A histidine on a surface loop marked this binding site on a bacterial NAD(P)H-dependent oxidoreductase. Its ring offered both a flat face for packing and nitrogens for hydrogen bonding. All structures and effects described here were computed, and no binding measurement lies behind them.

The target sequence was: MQTLNPTGQPLSVLILFAHPYPHRSRVNRALLEGVHDLPGVTINDLYERYPNFHIDIQREQELLSRADLLVMQYPIYWYNNPALLQQWKEKVLTLGFAYGSGGHVLRGKRLLCAISTGQAAQSYRPEGANRYAIEQTLRPMEQMARHCGMDYLKPFVLHGAPRLSEGEIQAGAGAYRLHLQRLLEEMAHG

The starting binder, a 66-residue minibinder, was: DDEDDEIFIELISKLSLDQIRRIIIFLIRQIEAVIEDNGGGSSDELEDLIEELILYIAIYNEKANQ

Predicted starting complex, target first:
């Protein structure tokens, strides 16, 4: 199925995948496998490409410029994103490209956070459940999106990643695929 | 909104009963995890998960009766 943007060009999805230990995460691999063959999807594996944290800014900006939907797929670490994704934001989202005078490249693009939770650090709670809902934890990401003129979408969240069975992981990957398919079709109609 | 719901319903309807059932079970686990993690605060995520679960169940029942 090939969806088109309003100019009649194929819709493009860029998945920024930021997992420091991807072969130890059955969940995040299954999510990628569930969507990698959707038309227009490009997977950009940050930790594989930049193990030394030396980001090719021009390459990343060229990829981002072509995308209609940006998906940031990562595990929540200490209520935030992994370090390399933070460096990507700092190095790639520059004045005159992503914001400020002349920085209109991201305007109108959509941002989806596709996150997994339940990692050891963020799952420990001496007094019970988390104080803040996931939406509140993601407020800095929403603010970044708005600052760059992007449309911030409700996140796709996969809770309790380490505790999921193989069947639950595959069902979650199926739900993720349907979520992206729905978004692409909605974008084509809008 | 009705057009967006129609698209989602069509996508779900292409799944087998077994695939839909597995997603229903997955959503129940996600709702359980959200309730455990939210600390008693309000959560749009929980409401959204419940609405999604209801939709999958409705489609499952419709397909199962055909």

The binder's first helix lay along the target helix bearing Q181, R182, E185 and E186. Its second crossed target L158 and the histidine, H159, and a loop led into a third helix beginning near target E135. Each round altered the binder and was compared with the baseline, the best design up to that point.

Round 1 combined S43K and E45A. Loop residue S43 had grazed target A133 and E135, while E45, in the third helix, had packed against I134, V157 and H159 and hydrogen-bonded to H159. Predicted affinity was essentially unchanged, and neither change was kept. K43 found no lasting partner, and A45 retained only a backbone hydrogen bond to E135. Removing a negative charge near E135 may have offset the lost contacts.

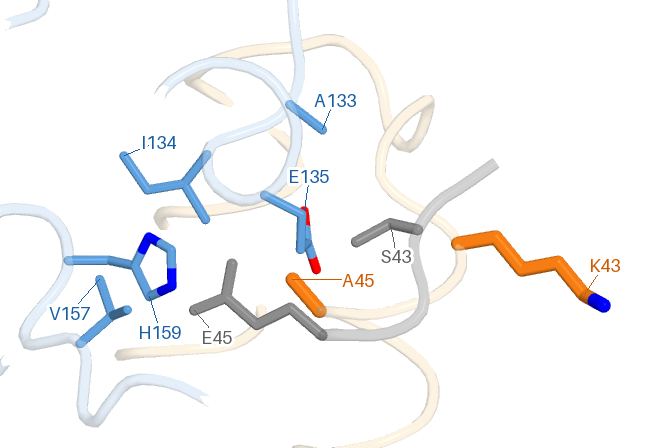
Binder changes E45A and S43K are shown near target E135 and H159, with old side chains gray, new ones orange and target residues blue. Here and below, any dashes link polar atoms that lie close in one sampled model; the description keeps to bonds found in a majority of the models.

Round 2 tried S43R and E45Q at the same positions, plus L11M in the first helix, where leucine had rested against target Q181 and R182. Predicted affinity fell, so the baseline stood. The variant could not be placed reliably on the target, leaving the cause unclear.

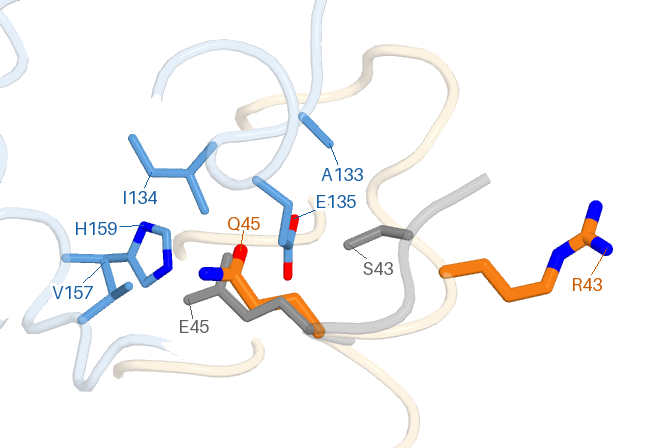
Binder changes E45Q and S43R are shown near target A133, E135 and H159.

Round 3 made two loop changes, G41K and S43T. G41 had lacked a stable partner, and S43 had only brushed target A133 and E135. The predicted effect was positive, and both entered the baseline. K41 and T43 touched little more than their predecessors, but binder D37 gained a salt bridge to target R125. A less flexible loop might have been responsible.

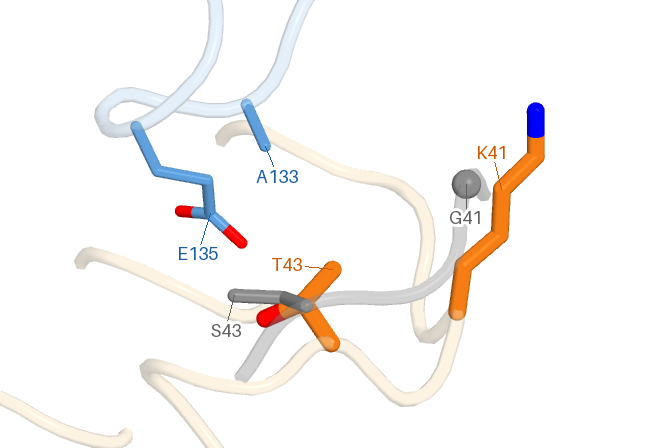
Binder changes S43T and G41K are shown with target A133 and E135.

Round 4 tested F8L in the first helix, where the phenylalanine had leaned on target R182. The predicted effect was neutral, and F8 stayed. Leucine packed against the same arginine, suggesting that this contact did not require an aromatic ring.

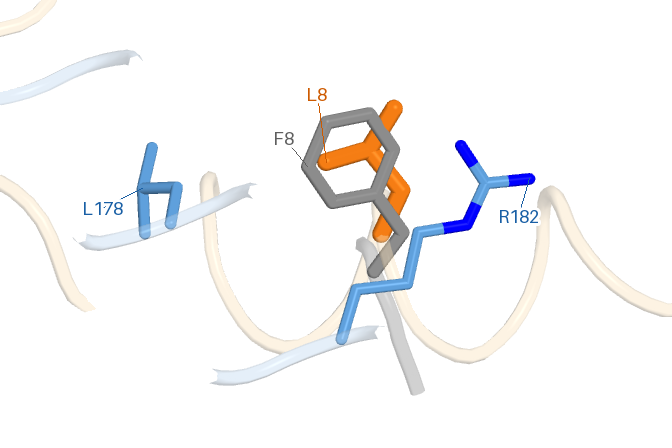
Binder change F8L is shown beside target L178 and R182.

Round 5 introduced E3D near the binder's amino terminus, where E3 had just reached target H189. Predicted affinity held level, and the change was dropped. The shorter aspartate lost that touch, which had probably contributed little.

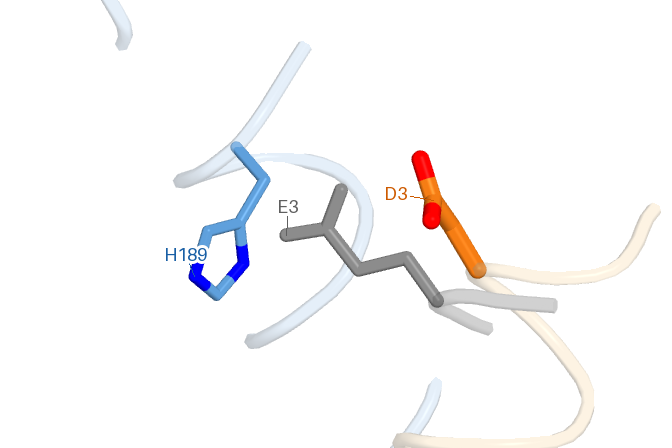
Binder change E3D is shown near target H189.

Round 6 paired D5K with A33Q. In the first helix, D5 had formed a salt bridge with target R182; in the second, A33 had sat against H159. Predicted affinity fell sharply, and both were discarded. No dependable binding arrangement emerged. Lysine could have been repelled by R182, or glutamine could have fitted poorly beside H159.

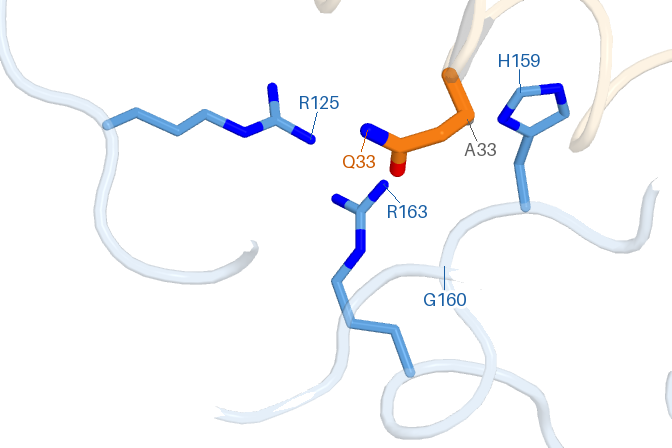
Binder change A33Q, overlaid on the earlier design's pose, is shown near target H159, G160 and R163.

Round 7 made the single change L11K, replacing the leucine that lay against target Q181 and R182. It was expected to reduce affinity greatly, and L11 remained. The variant's position on the target was uncertain, but a positive charge plausibly sat badly in a greasy contact next to an arginine.

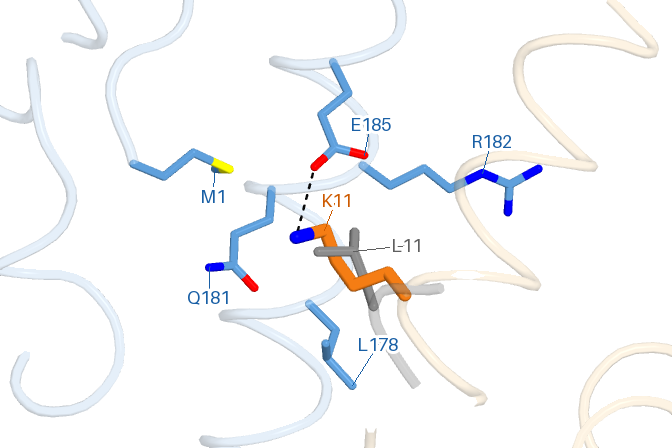
Binder change L11K is shown among target L178, Q181, R182 and E185.

Round 8 brought I7P and D37E. I7, in the first helix, had packed on target E185, while D37, ending the second, had paired with R125 and hydrogen-bonded to N130. The predicted effect was negative, and the baseline was retained. E37 instead packed against and hydrogen-bonded to H159. P7 scarcely reached E185, and binder L11 lost contact with R182. Proline lacks the backbone amide hydrogen used in helical bonding and may have distorted the first helix.

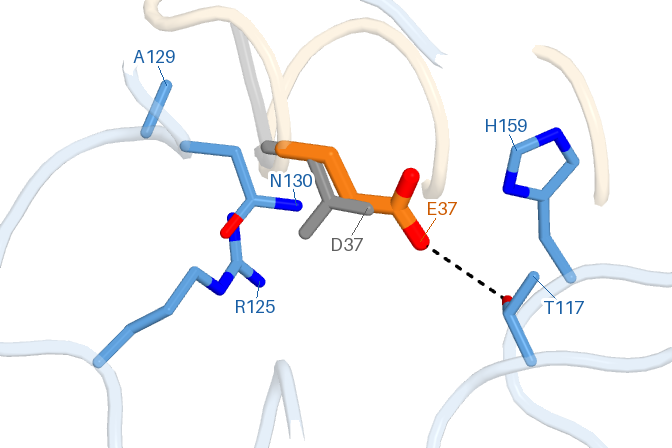
Binder change D37E is shown among target R125, N130 and H159.

Round 9 tested A33F, where the small alanine had touched only target H159. Predicted affinity rose substantially, and F33 joined the baseline. The ring spread across H159, G160, R163 and L164, probably burying surface that a methyl group could not reach. With no accompanying change, the gain belonged to this position.

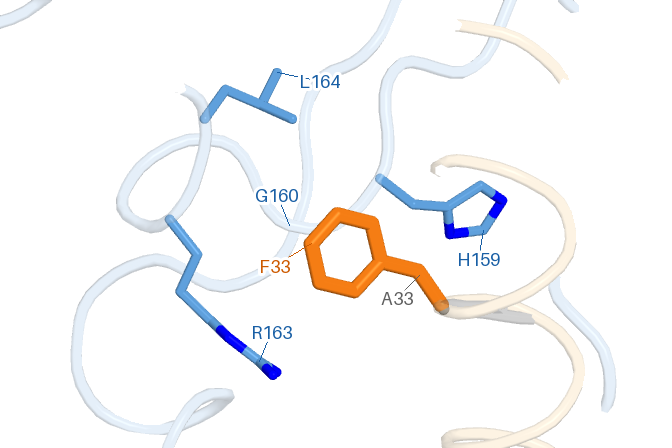
Binder change A33F is shown against target H159, G160, R163 and L164.

Round 10 combined I7H and L11M. By then I7 lay against target R182, E185 and E186, and L11 against Q181 and R182. The pair was expected to reduce affinity and was set aside. M11 preserved the leucine's contacts, whereas H7 held none. Lost packing at position 7 was a likely cause, although methionine could also have carried a cost.

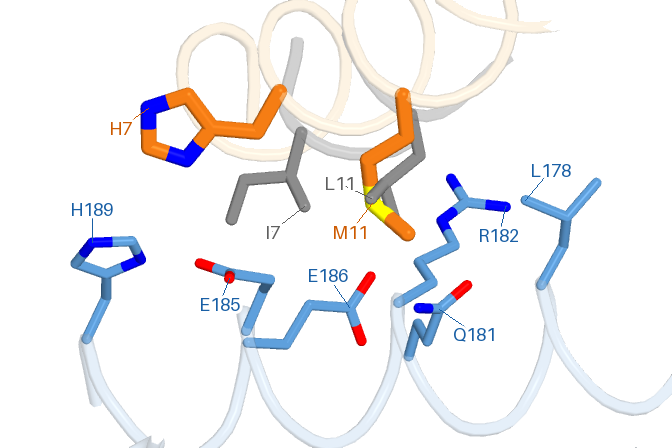
Binder changes L11M and I7H are shown along target Q181, R182, E185 and E186.

Round 11 altered the second helix with R22Q and Q30R. R22 had skimmed target A171, while Q30 had packed against L158 and H159 and hydrogen-bonded to the H159 backbone. The predicted effect was strongly negative, and neither change survived. The complex could not be modelled with confidence. A long, charged arginine may have been unable to take over the glutamine's close fit, though that change was never tested alone.

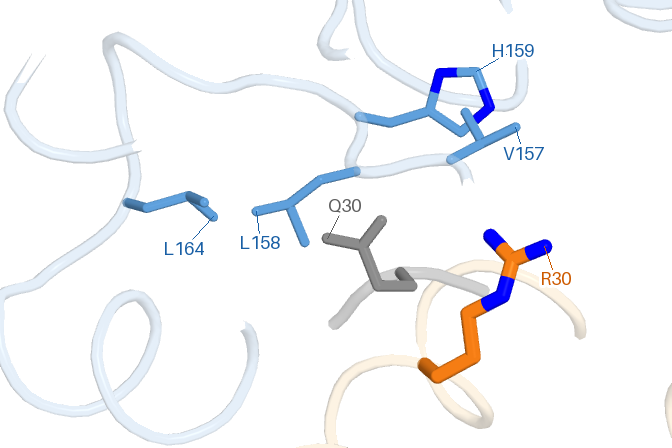
Binder change Q30R is shown near target V157, L158, H159 and L164.

Round 12 tried D4S with D37E. D4, in the first helix, had pressed against the similarly charged target E186, and D37 had engaged R125 and N130. Predicted affinity rose, and both were adopted. S4 hydrogen-bonded to R182 and E186, while E37 gave up the R125 salt bridge and hydrogen-bonded to T117 and H159. Relief of repulsion and the new bonds probably helped. D37E had now appeared in both a loss and a gain, so its own contribution remained unresolved.

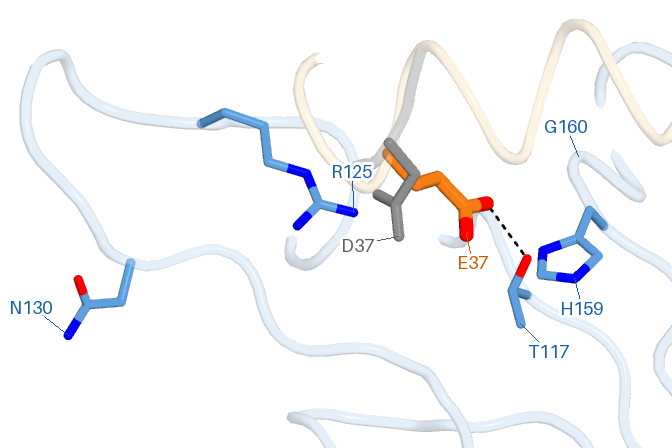
Binder change D37E is shown among target T117, R125, N130 and H159.

Round 13 joined E10R in the first helix to R22A and V34A in the second. E10 had had no regular partner, R22 had grazed target A171, and V34 had packed on H159. The set was expected to enhance affinity and became part of the baseline. R10 formed a salt bridge with E185, both alanines kept the earlier contacts, and binder R29 gained a hydrogen bond to the backbone of target R163. The new charge pair was a plausible contributor, but the changes were not separated.

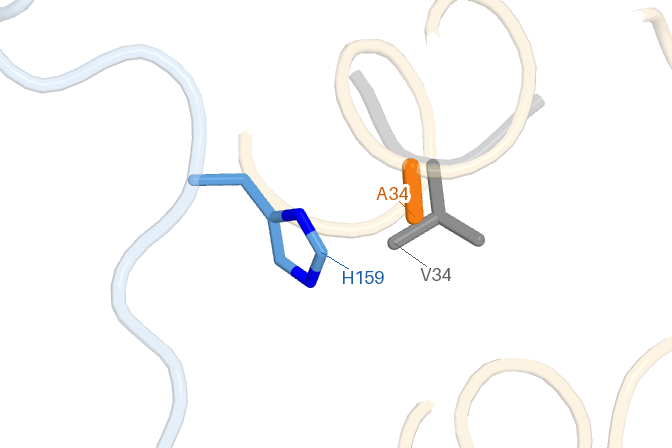
Binder change V34A is shown beside target H159.

Round 14 revisited F8L, adding I54A. F8 had still rested on target R182, and I54, in the third helix, had made no sustained target contact. Predicted affinity stayed about the same, as did the baseline. L8 again packed on R182, and A54 remained off the interface, which probably explained the tolerance.

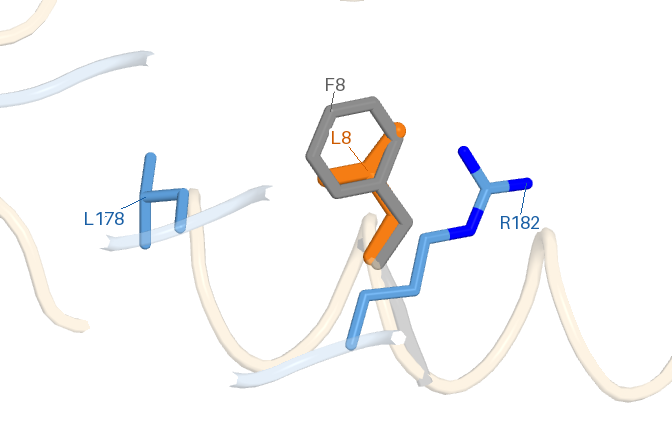
Binder change F8L is shown with target L178 and R182.

Round 15 paired L11D with K41R. L11 had packed against target Q181 and R182, and K41 had lightly touched N130 and R131. Predicted affinity fell steeply, and both were rejected. R41 hydrogen-bonded to the backbone of N130 and R131, but D11 put a negative charge near E185, and binder S4 and I7 lost contacts. Together with L11K, this suggested that position 11 suited neither charge.

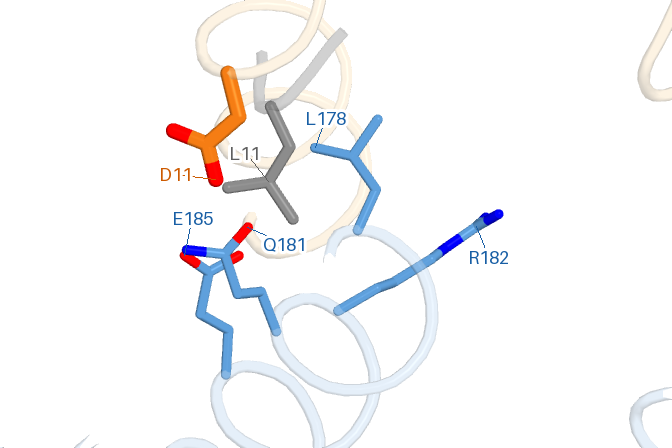
Binder change L11D is shown among target L178, Q181, R182 and E185.

Round 16 tested D48S in the third helix, where aspartate had formed a salt bridge with target K154. The predicted effect was negligible, and D48 was kept. Serine hardly reached K154, while binder D44 and E45 gained packing on target E135 and V157, respectively. Either these contacts compensated or the salt bridge had been worth little.

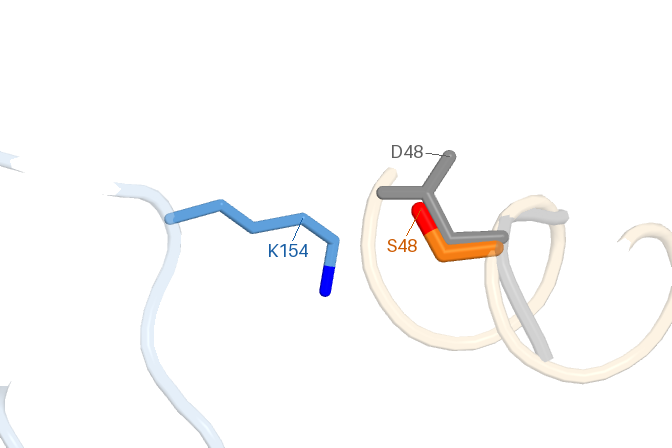
Binder change D48S is shown near target K154.

The best design came from round 13 and carried D4S, E10R, R22A, A33F, V34A, D37E, G41K and S43T. Its interface was modelled confidently, and its predicted affinity was far above that of the start.

Its sequence was: DDESDEIFIRLISKLSLDQIRAIIIFLIRQIEFAIEENGGKSTDELEDLIEELILYIAIYNEKANQ

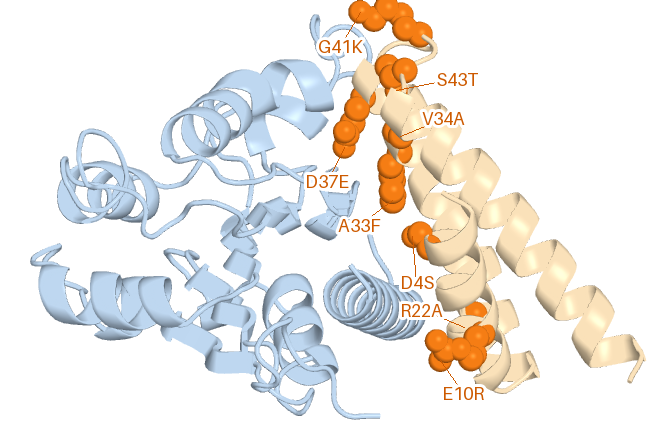
The final complex is shown with the target pale blue, the binder pale orange and side chains differing from the start as orange spheres.

Around target H159, the predictions most clearly favored a large aromatic side chain at binder position 33. The preferred design surrounded the histidine with Q30, a small residue at 34 and hydrogen-bonding glutamates at 37 and 45. Binder F26 covered target L158, A171 and G172, and R29 paired with E168, though neither was varied.

Along the target helix, the predictions favored hydrophobic packing from binder I7 and L11, with either phenylalanine or leucine at 8. Polar groups in the best design matched their neighbors: a small hydroxyl at 4 beside target E186, an acid at 5 facing R182, and a base at 10 facing E185. Positions 3 and 48 were more forgiving. The clearest thing to avoid was a charge at 11. Proline or histidine at 7, lysine at 5, methionine at 11, arginine at 30 and glutamine at 33 were also suspect, although each had been tested only alongside other changes.